Designing an Antibody Against a Helix-Turn-Helix Regulator, Question by Question

The target is a helix-turn-helix transcriptional regulator from Comamonadaceae, a member of a family known for binding DNA; the chain shown may be only one domain of it. The binder is an antibody Fv with a heavy chain (HC) and a light chain (LC). Every structure and outcome here is a computer model's prediction, and no experiment has tested any of them.

Target sequence: MTRERKSRSEAEAIGFHLQQARKACGYTLEDVQNRTGVNVGQLSRFEAGQFTFITDNLQKFMNLLQESNVPVERHPQLVQRFAALLDRSPQHKVAATALIAALECLQ
Starting binder: VH: EVQLVESGGGLVQPGGSLRLSCAASGFTFSDYNMNWVRQAPGKGLEWVSYITRNGASTYYADSVKGRFTISRDNAKNSLYLQMNSLRAEDTAVYYCARGDFLYTGFSWTYLFSYWGQGTLVTVSS VL: DIVMTQSPLSLPVTPGEPASISCRSSQSLLLSNGYNFLDWYLQKPGQSPQLLIYLASTRFSGVPDRFSGSGSGTDFTLKISRVEAEDVGVYYCMQNFRGYTFGQGTRLEIK

Predicted structure:
Amino acid sequence: MTRERKSRSEAEAIGFHLQQARKACGYTLEDVQNRTGVNVGQLSRFEAGQFTFITDNLQKFMNLLQESNVPVERHPQLVQRFAALLDRSPQHKVAATALIAALECLQ
Amino acid sequence: EVQLVESGGGLVQPGGSLRLSCAASGFTFSDYNMNWVRQAPGKGLEWVSYITRNGASTYYADSVKGRFTISRDNAKNSLYLQMNSLRAEDTAVYYCARGDFLYTGFSWTYLFSYWGQGTLVTVSS
Amino acid sequence: DIVMTQSPLSLPVTPGEPASISCRSSQSLLLSNGYNFLDWYLQKPGQSPQLLIYLASTRFSGVPDRFSGSGSGTDFTLKISRVEAEDVGVYYCMQNFRGYTFGQGTRLEIK
């Protein structure tokens, strides 16, 4: 699943981010095991950065965390693009606001 | 509008205790992880502690582990920091900050998106 | 531990002129997904910090487009294309590649 070898430094960073994201979801490692089938010992090693490639099991862990996070920014790419339009000019702000109002009328 | 208001700072002797509070409004508090970040007088910023949105997990800077306890009450939209065994080097303005996670493809970044006004803790004999 | 070093520590500028602030990390902040885990914060006089830039180059909501971030790996730059009086304050970089570490700050002042 991965096409690239991860350095020790990068694997440790990914592991740190995985642990932070898992904790943000409120999951124990056992919760993740129950949802992914990946063994607790292996999950713990992933969080410690003890891997060289993004394997299938590591990808299952990542996918669960992505899907289980309450979105802090729902649709962040789209929301960010919209915010940029609002700030680009007064004319863009007026147009974007009108677009939202029109969309709210759909049913 | 997002608002975070800290309180509970004050003067305390070394070895003493204080409990800081942060009242949140303008967003769904229980959807966000929360942080304490501190700034010693005339110095830079230092991250202190983090608590997950449901309160199940906590993380601390090494300088405060075992002495500080972060907690939250989602029904009251409030974040807390219990500070024990205070030392002179804990003297700082303490900010609460909202934490935002953003997925970046096989990784996440963590933003301190909004901050309160801060509350001053002075540890002096 | 990742050490974050900013330069200059003090930056006097004339309003309307550009400003540039450097941040260096002791280790690469670049992940193989192409993102650099480096954020910029501004603390205006008497105020709390505010987020300006995340992932090295992405402006946070509400941040004017005169602010831009660039750089990769260990060297990062925050630029202000035309400094305004409201831009005075202390600018901090922060890494979140592994842990959370702020730089020591750059005080931007009006001449």

Residues are counted straight along each chain shown. The site is mostly helical. In the starting model, LC covers target residues Glu10, Ala13, Phe16 and His17, while HC reaches Lys23 and Ala24, the nonpolar patch of Leu18, Ala21, Met62 and Leu65, and the loop around Val72. Each round is compared with the baseline, meaning the best design so far.

1. Problem: Do HC Asn54Thr, HC Ser107Asn and LC Asn96Gly, made together, cost us anything in binding to the target? Solution: Yes, a great deal of binding is predicted to be lost. In the baseline, HC Ser107 hydrogen-bonds to target His17, LC Asn96 reaches the same histidine through its backbone, and HC Asn54 only skims Gly26. The model finds no reliable placement for the variant, so its contacts cannot be read and the blame cannot be divided. The starting design remains the baseline.

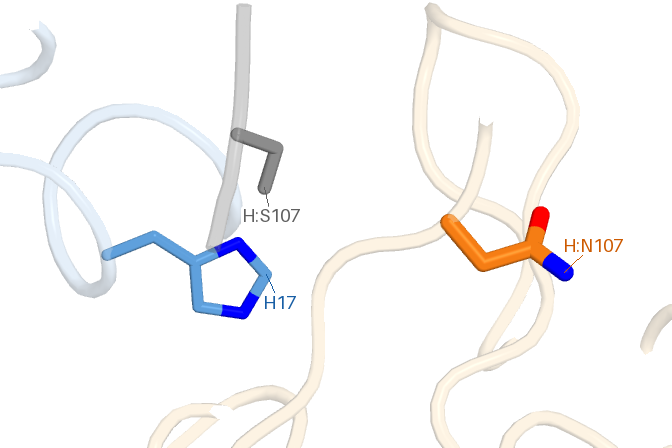
HC Ser107Asn near target His17, with the variant laid onto the earlier design's pose; the old side chain is gray, the new one orange and the target blue. Each close-up shows one of several predicted models, with close polar atoms joined by dashes; a bond that most other predictions lack is treated as absent in the text.

2. Problem: Assume HC Asn33Met, HC Phe101Leu and LC Gly99Asn were introduced. Is binding to the target predicted to drop? Solution: No, it is predicted to rise. HC Asn33 has only a faint contact with target Ala24, whereas Met33 packs against Gln20 and Ala24. HC Leu101 keeps Phe101's contacts with Gln20 and Ala21 but gives up Ala24. LC residue 99 grazes Phe16 either way, and HC Tyr110 now reaches Gln20. A nonpolar methionine probably suits Ala24 better than a polar asparagine, though the three substitutions are not separated. All three join the baseline.

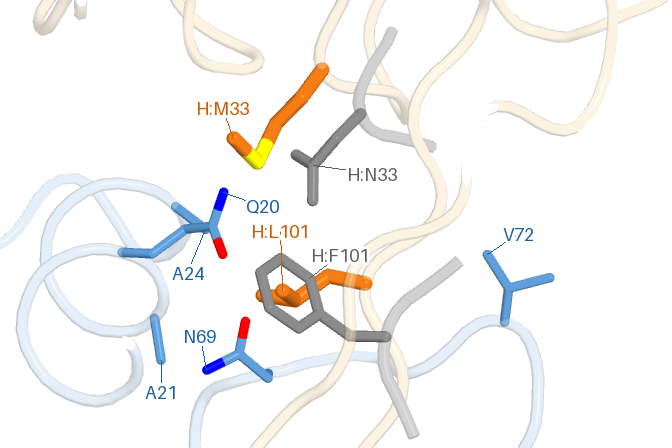
HC Phe101Leu and Asn33Met, with target residues Gln20, Ala21, Ala24, Asn69 and Val72.

3. Problem: HC Asp100Glu: keep or toss, binding-wise? Solution: Keep; binding is predicted to improve. Asp100 has no steady partner on the target, while Glu100 makes a light contact with target Arg74. The likely reason is charge: the longer acidic side chain can come nearer a positive one. As the only substitution in this round, it earns the gain itself and enters the baseline.

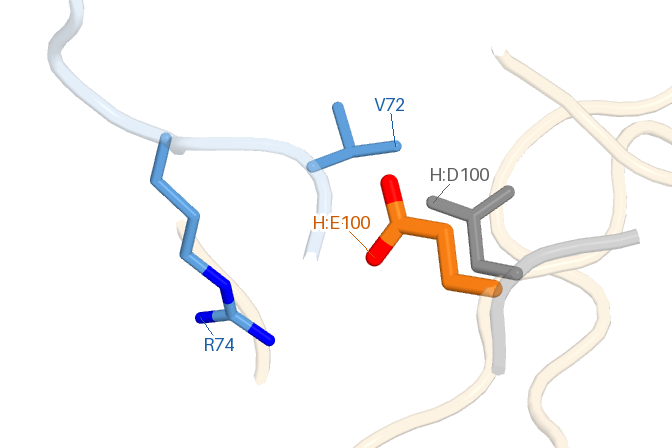
HC Asp100Glu, with target residues Val72 and Arg74.

4. Problem: Is the variant carrying HC Tyr50Met, HC Thr52Glu and LC Tyr100Lys worse at binding than the running best? Solution: Yes, it is predicted to be far worse. HC Tyr50 packs against target Gln20, but Met50 finds no steady contact. LC Tyr100 packs on Phe16 and hydrogen-bonds to Gln20; Lys100 merely brushes Gln20. HC residue 52 stays against Lys23 after the change, and HC Tyr59 moves from Phe16 to Lys23. Losing two aromatic side chains plausibly hurts, but the round cannot say which substitution matters most. The baseline is unchanged.

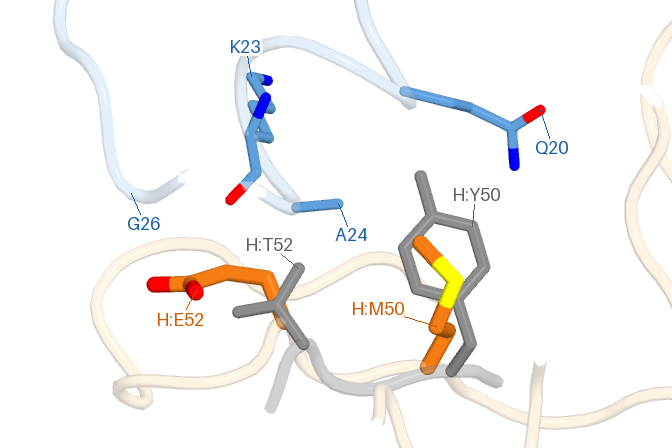
HC Thr52Glu and Tyr50Met, with target residues Gln20, Lys23, Ala24 and Gly26.

5. Problem: Is binding to the target enhanced by the HC Thr52Ser variant? Solution: Yes, the model predicts an enhancement. Thr52 sits against target Lys23; Ser52 sits against Ala24 instead. Around it, HC Tyr50 trades Gln20 for Lys23, and HC Arg53 gains a backbone-to-backbone hydrogen bond with Ala24 and packing on Cys25. Serine's smaller size may let this loop settle closer to the target. Ser52 is carried forward.

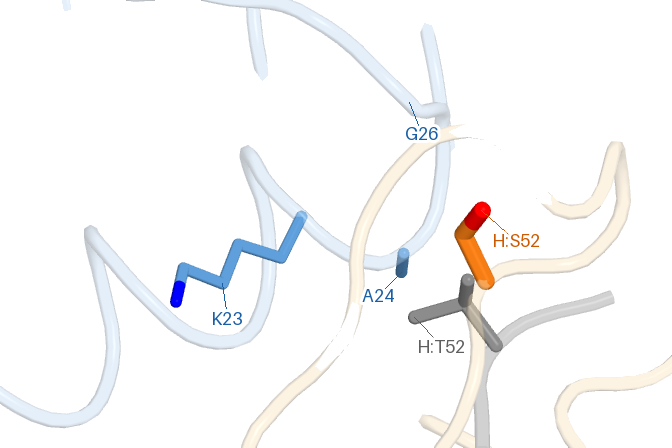
HC Thr52Ser, with target residues Lys23, Ala24 and Gly26.

6. Problem: Thinking about HC Leu101Phe for the binder. Worth it? Solution: Probably not; binding is predicted to fall sharply. Leu101 packs on target Gln20, Ala21 and Asn69. Phe101 keeps the first two but exchanges Asn69 for Ala24. Meanwhile HC Asp31 loses Val72, and HC Arg53 loses its packing on Ala24 and Cys25. The bulkier aromatic ring may crowd its neighbors. Leu101 stays in the baseline.

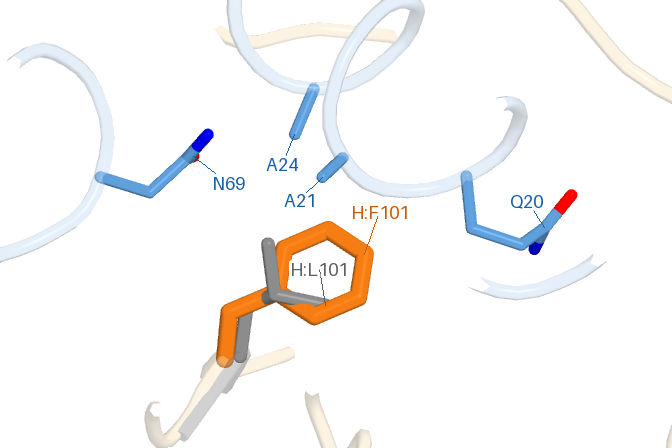
HC Leu101Phe, with target residues Gln20, Ala21, Ala24 and Asn69.

7. Problem: Does LC Ser32Tyr cost us anything in binding to the target? Solution: Yes, some binding is predicted to be lost. Ser32 hydrogen-bonds to target Lys6 and Glu10, and its backbone bonds to Glu10 as well. Tyr32 keeps the backbone bond and packs on Lys6, Glu10 and Ile14, but its side chain makes no hydrogen bond. Added bulk apparently does not repay charged partners for the lost polar contacts. Ser32 stays.

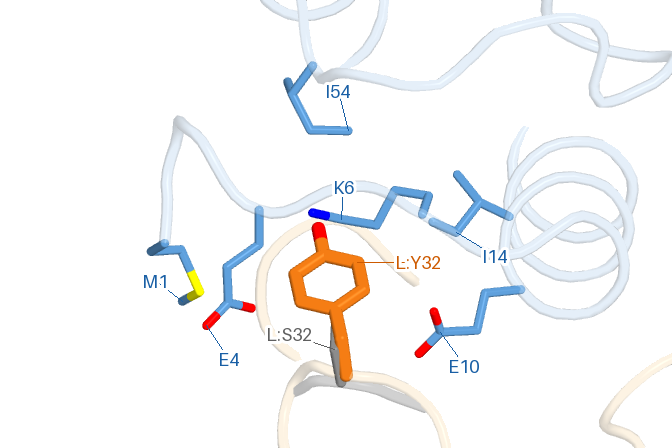
LC Ser32Tyr, with target residues Met1, Glu4, Lys6, Glu10, Ile14 and Ile54.

8. Problem: Assume HC Leu101Gln were introduced. Is binding to the target predicted to drop? Solution: Yes, it is predicted to drop a long way. Where Leu101 packs on target Gln20, Ala21 and Asn69, Gln101 packs only on Ala24. HC Tyr32 also loses Val72, and HC Arg53 loses both its backbone bond to Ala24 and its contact with Cys25. A polar side chain is probably a poorer match for the nonpolar surface at Ala21. The baseline keeps Leu101.

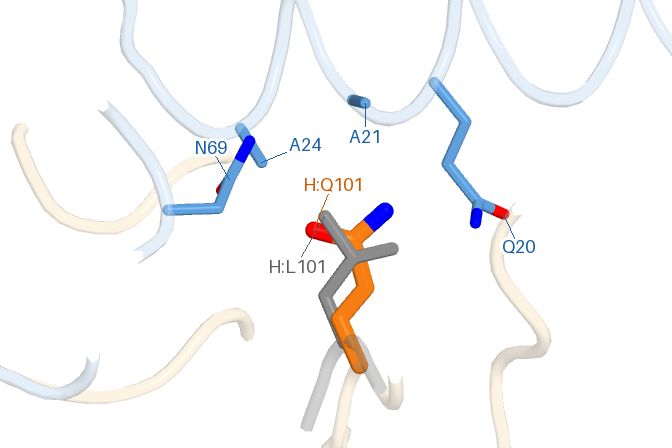
HC Leu101Gln, with target residues Gln20, Ala21, Ala24 and Asn69.

9. Problem: HC Ser52Thr, HC Asn54Asp and HC Leu101Gln together: keep or toss, binding-wise? Solution: Toss; binding is predicted to worsen greatly. Thr52 returns to target Lys23, Asp54 loses Asn54's faint touch on Cys25 and Gly26, and Gln101 packs on Ala21 and Ala24 but not Gln20 or Asn69. HC Arg53 again loses its backbone bond to Ala24. Round 8 shows Leu101Gln to be very costly alone, and Ser52Thr undoes the gain of round 5; the share due to Asp54 is unknown. None is adopted.

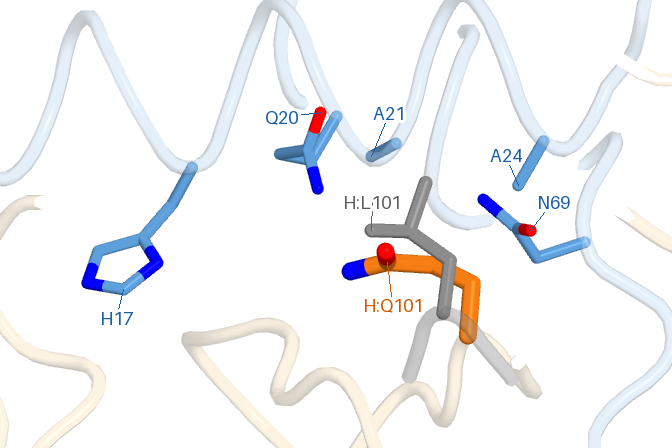
HC Leu101Gln, with the old binder laid onto the new pose and target residues His17, Gln20, Ala21, Ala24 and Asn69.

10. Problem: Is the HC Trp108Thr variant worse at binding than the running best? Solution: Yes, far worse, according to the prediction. Trp108 packs across target His17, Ala21, Leu65 and Gln66. Thr108 makes hydrogen bonds to His17, through both its backbone and its side chain, but the packing disappears. HC Asp31 and Tyr32 also lose Val72. A small polar residue likely cannot replace the broad aromatic surface. Trp108 remains.

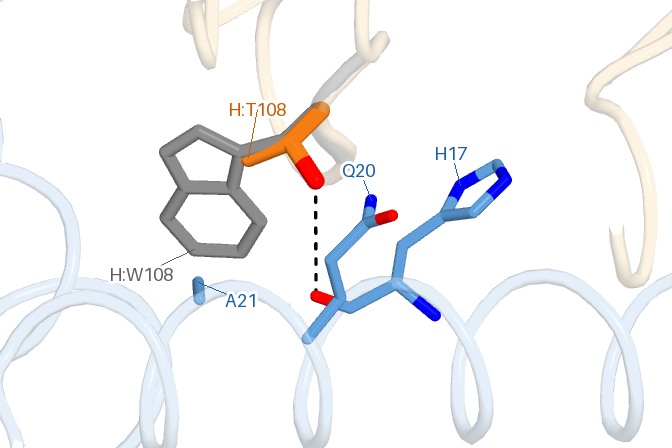
HC Trp108Thr, with the old binder laid onto the new pose and target residues His17, Gln20 and Ala21.

11. Problem: Is binding to the target enhanced by the HC Ser57Thr variant? Solution: No, it is predicted to be essentially unaltered. Ser57 packs on target Lys23. Thr57 does too, and adds packing on Gly26 and a side-chain hydrogen bond to the backbone of Lys23. HC Ala56 also picks up Gly26. The contacts do not explain why these additions bring no predicted gain. The baseline keeps Ser57.

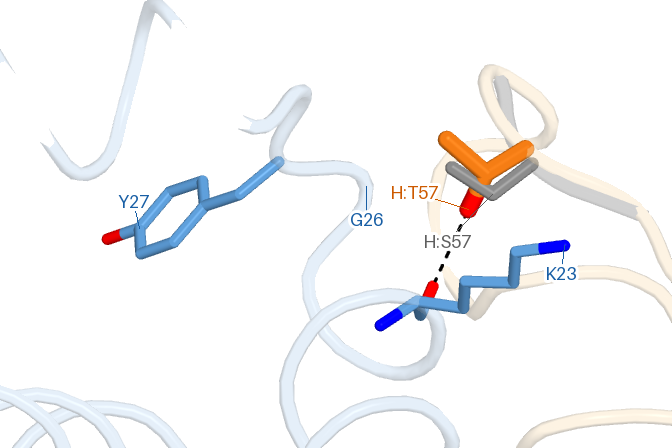
HC Ser57Thr, with target residues Lys23, Gly26 and Tyr27.

12. Problem: Thinking about HC Asn54Glu for the binder. Worth it? Solution: Probably not; binding is predicted to fall. Asn54 lightly touches target Cys25 and Gly26, and Glu54 adds only a similar touch on Ala24. Next to it, HC Arg53 loses its packing on Cys25 and its hydrogen bond to the backbone of Ser68, and its side chain now bonds to the backbone of Ala24. The new negative charge may disturb that positive neighbor. Asn54 stays.

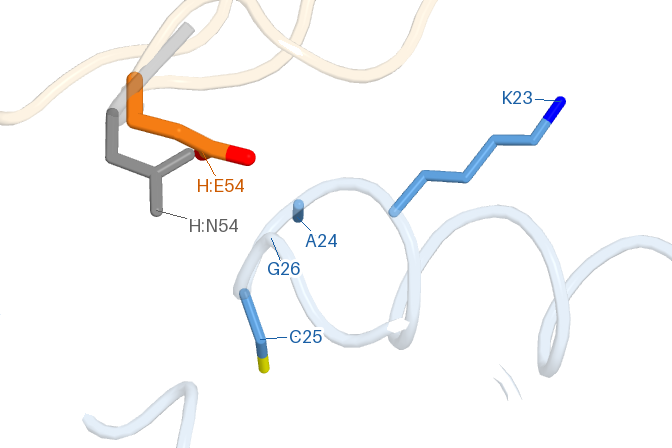
HC Asn54Glu, with target residues Lys23, Ala24, Cys25 and Gly26.

13. Problem: Do HC Tyr32Trp, HC Leu101Glu and LC Arg98Gln, as a set, cost us anything in binding to the target? Solution: Yes, a large loss of binding is predicted. In the baseline, HC Tyr32 packs on target Val72, HC Leu101 on Gln20, Ala21 and Asn69, and LC Arg98 on Glu12 and Phe16. The variant has no trustworthy modelled placement, so nothing can be said about its new contacts. A charge at HC 101 is a plausible contributor, since neutral Gln101 already does badly there, but the set is not resolved. The baseline holds.

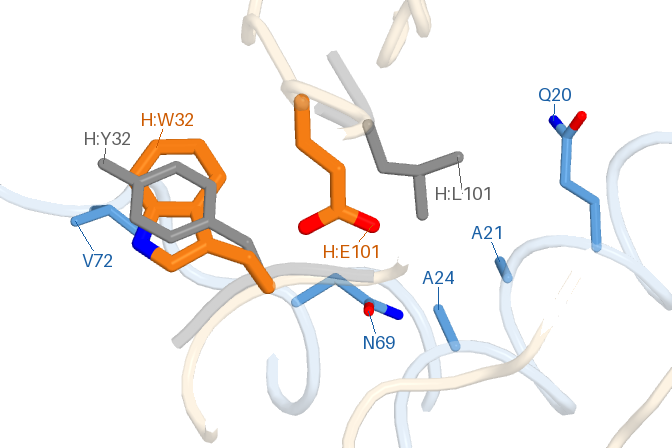
HC Leu101Glu and Tyr32Trp, with the variant laid onto the earlier design's pose and target residues Gln20, Ala21, Ala24, Asn69 and Val72.

14. Problem: Assume HC Phe106Gly, HC Trp108Phe and HC Tyr110Ile were introduced. Is binding to the target predicted to drop? Solution: Yes, by a large margin. Phe106 packs on target Ile14 and Met62, which Gly106 can only graze. Phe108 keeps Ala21, Leu65 and Gln66 and gains Leu18, but loses His17. Ile110 still packs on Gln20. Glycine's lack of a side chain probably leaves the nonpolar patch poorly covered, though the three effects are not isolated. None is carried forward.

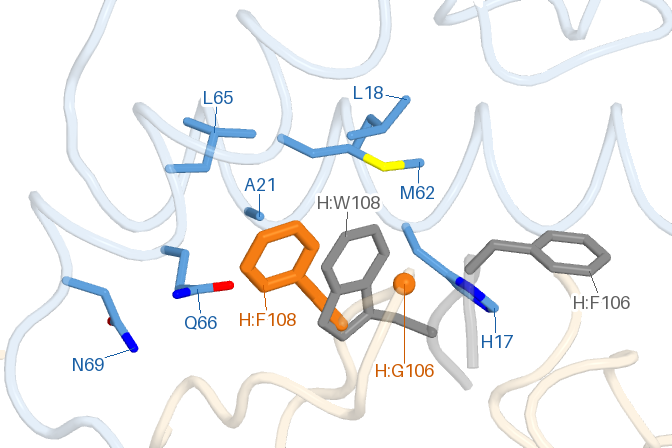
HC Trp108Phe and Phe106Gly, with target residues His17, Leu18, Ala21, Met62, Leu65, Gln66 and Asn69.

15. Problem: HC Glu100Gln, HC Trp108Phe and LC Asn96Ser in one variant: keep or toss, binding-wise? Solution: Toss; binding is predicted to worsen greatly. In the current baseline, Glu100 forms a salt bridge with target Arg74; Gln100, being neutral, cannot, and only grazes Glu73. Phe108 packs much as in round 14 and adds a backbone hydrogen bond to His17. LC Ser96 keeps the backbone bond to His17 that Asn96 makes. The lost salt bridge is a likely factor, not a proven one. The baseline stands.

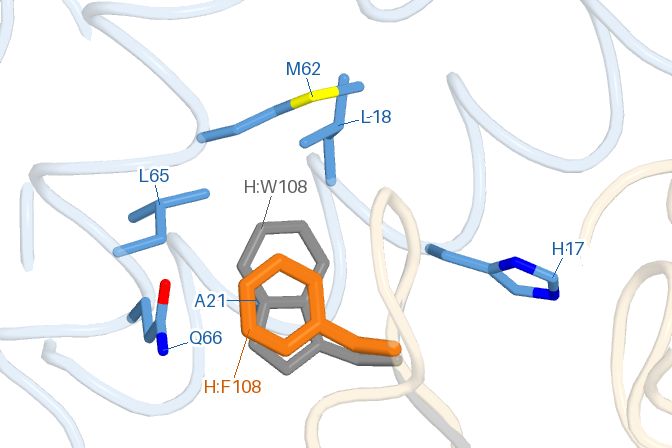
HC Trp108Phe, with the old binder laid onto the new pose and target residues His17, Leu18, Ala21, Met62, Leu65 and Gln66.

16. Problem: Is the HC Phe106Leu variant worse at binding than the running best? Solution: No, the two are predicted to be comparable. Phe106 packs on target Ile14 and Met62, while Leu106 keeps only Ile14. Leucine is also nonpolar, which may be enough at this spot. With no predicted gain, Phe106 stays in the baseline.

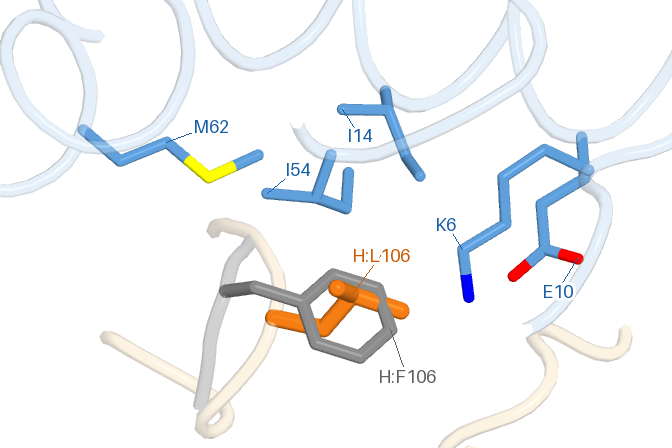
HC Phe106Leu, with target residues Lys6, Glu10, Ile14, Ile54 and Met62.

17. Problem: Is binding to the target enhanced by the variant with HC Arg53Lys, HC Phe106Thr and LC Phe97Gly? Solution: No, it is predicted to be greatly diminished. HC Arg53 packs on target Ala24 and Cys25 and hydrogen-bonds to Ala24, Ser68 and Asn69; HC Phe106 covers Ile14 and Met62; LC Phe97 packs on Ala13 and bonds to His17 through its backbone. No dependable placement emerges for the variant. Removing two aromatic side chains may well hurt, but the parts cannot be told apart. The baseline is kept.

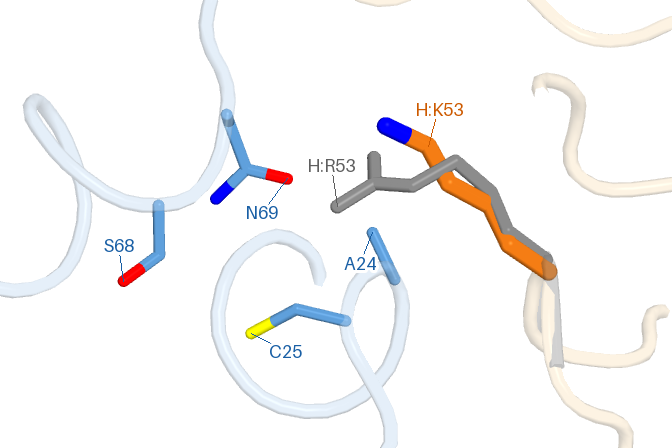
HC Arg53Lys, with the variant laid onto the earlier design's pose and target residues Ala24, Cys25, Ser68 and Asn69.

The overall best is therefore the baseline set in round 5: the starting design plus HC Asn33Met, Thr52Ser, Asp100Glu and Phe101Leu, and LC Gly99Asn. It is predicted to bind far better than the start.

Final binder: VH: EVQLVESGGGLVQPGGSLRLSCAASGFTFSDYMMNWVRQAPGKGLEWVSYISRNGASTYYADSVKGRFTISRDNAKNSLYLQMNSLRAEDTAVYYCARGELLYTGFSWTYLFSYWGQGTLVTVSS VL: DIVMTQSPLSLPVTPGEPASISCRSSQSLLLSNGYNFLDWYLQKPGQSPQLLIYLASTRFSGVPDRFSGSGSGTDFTLKISRVEAEDVGVYYCMQNFRNYTFGQGTRLEIK

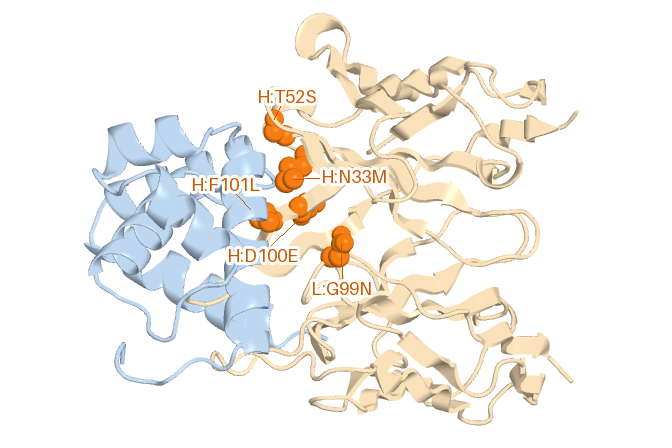
The whole final complex, with the target pale blue, the binder pale orange and the side chains that differ from the start shown as orange spheres.

What does this target want from a binder? The predictions favor a nonpolar, well-fitted HC center. Leucine is the best residue tried at HC 101, beside target Gln20, Ala21 and Asn69; phenylalanine and glutamine each do much worse alone. Tryptophan is favored at HC 108, over His17, Ala21, Leu65 and Gln66: threonine alone is very costly, and phenylalanine appears only in failed combinations. HC 106 accepts phenylalanine or leucine against Ile14, while glycine and threonine there are tried only in losing sets.

At the edges, polarity and charge count. An acid at HC 100 suits Arg74, with glutamate favored over aspartate. A small serine is favored at HC 52 near Ala24, and at LC 32, where it hydrogen-bonds to Lys6 and Glu10. HC 57 tolerates serine or threonine. Glutamate at HC 54 is best avoided, and methionine at HC 33 is promising but never tested alone. HC Arg53 and LC Phe97, Arg98 and Tyr100 make substantial modelled contacts, so keeping them is prudent, although their replacements are tried only in combination.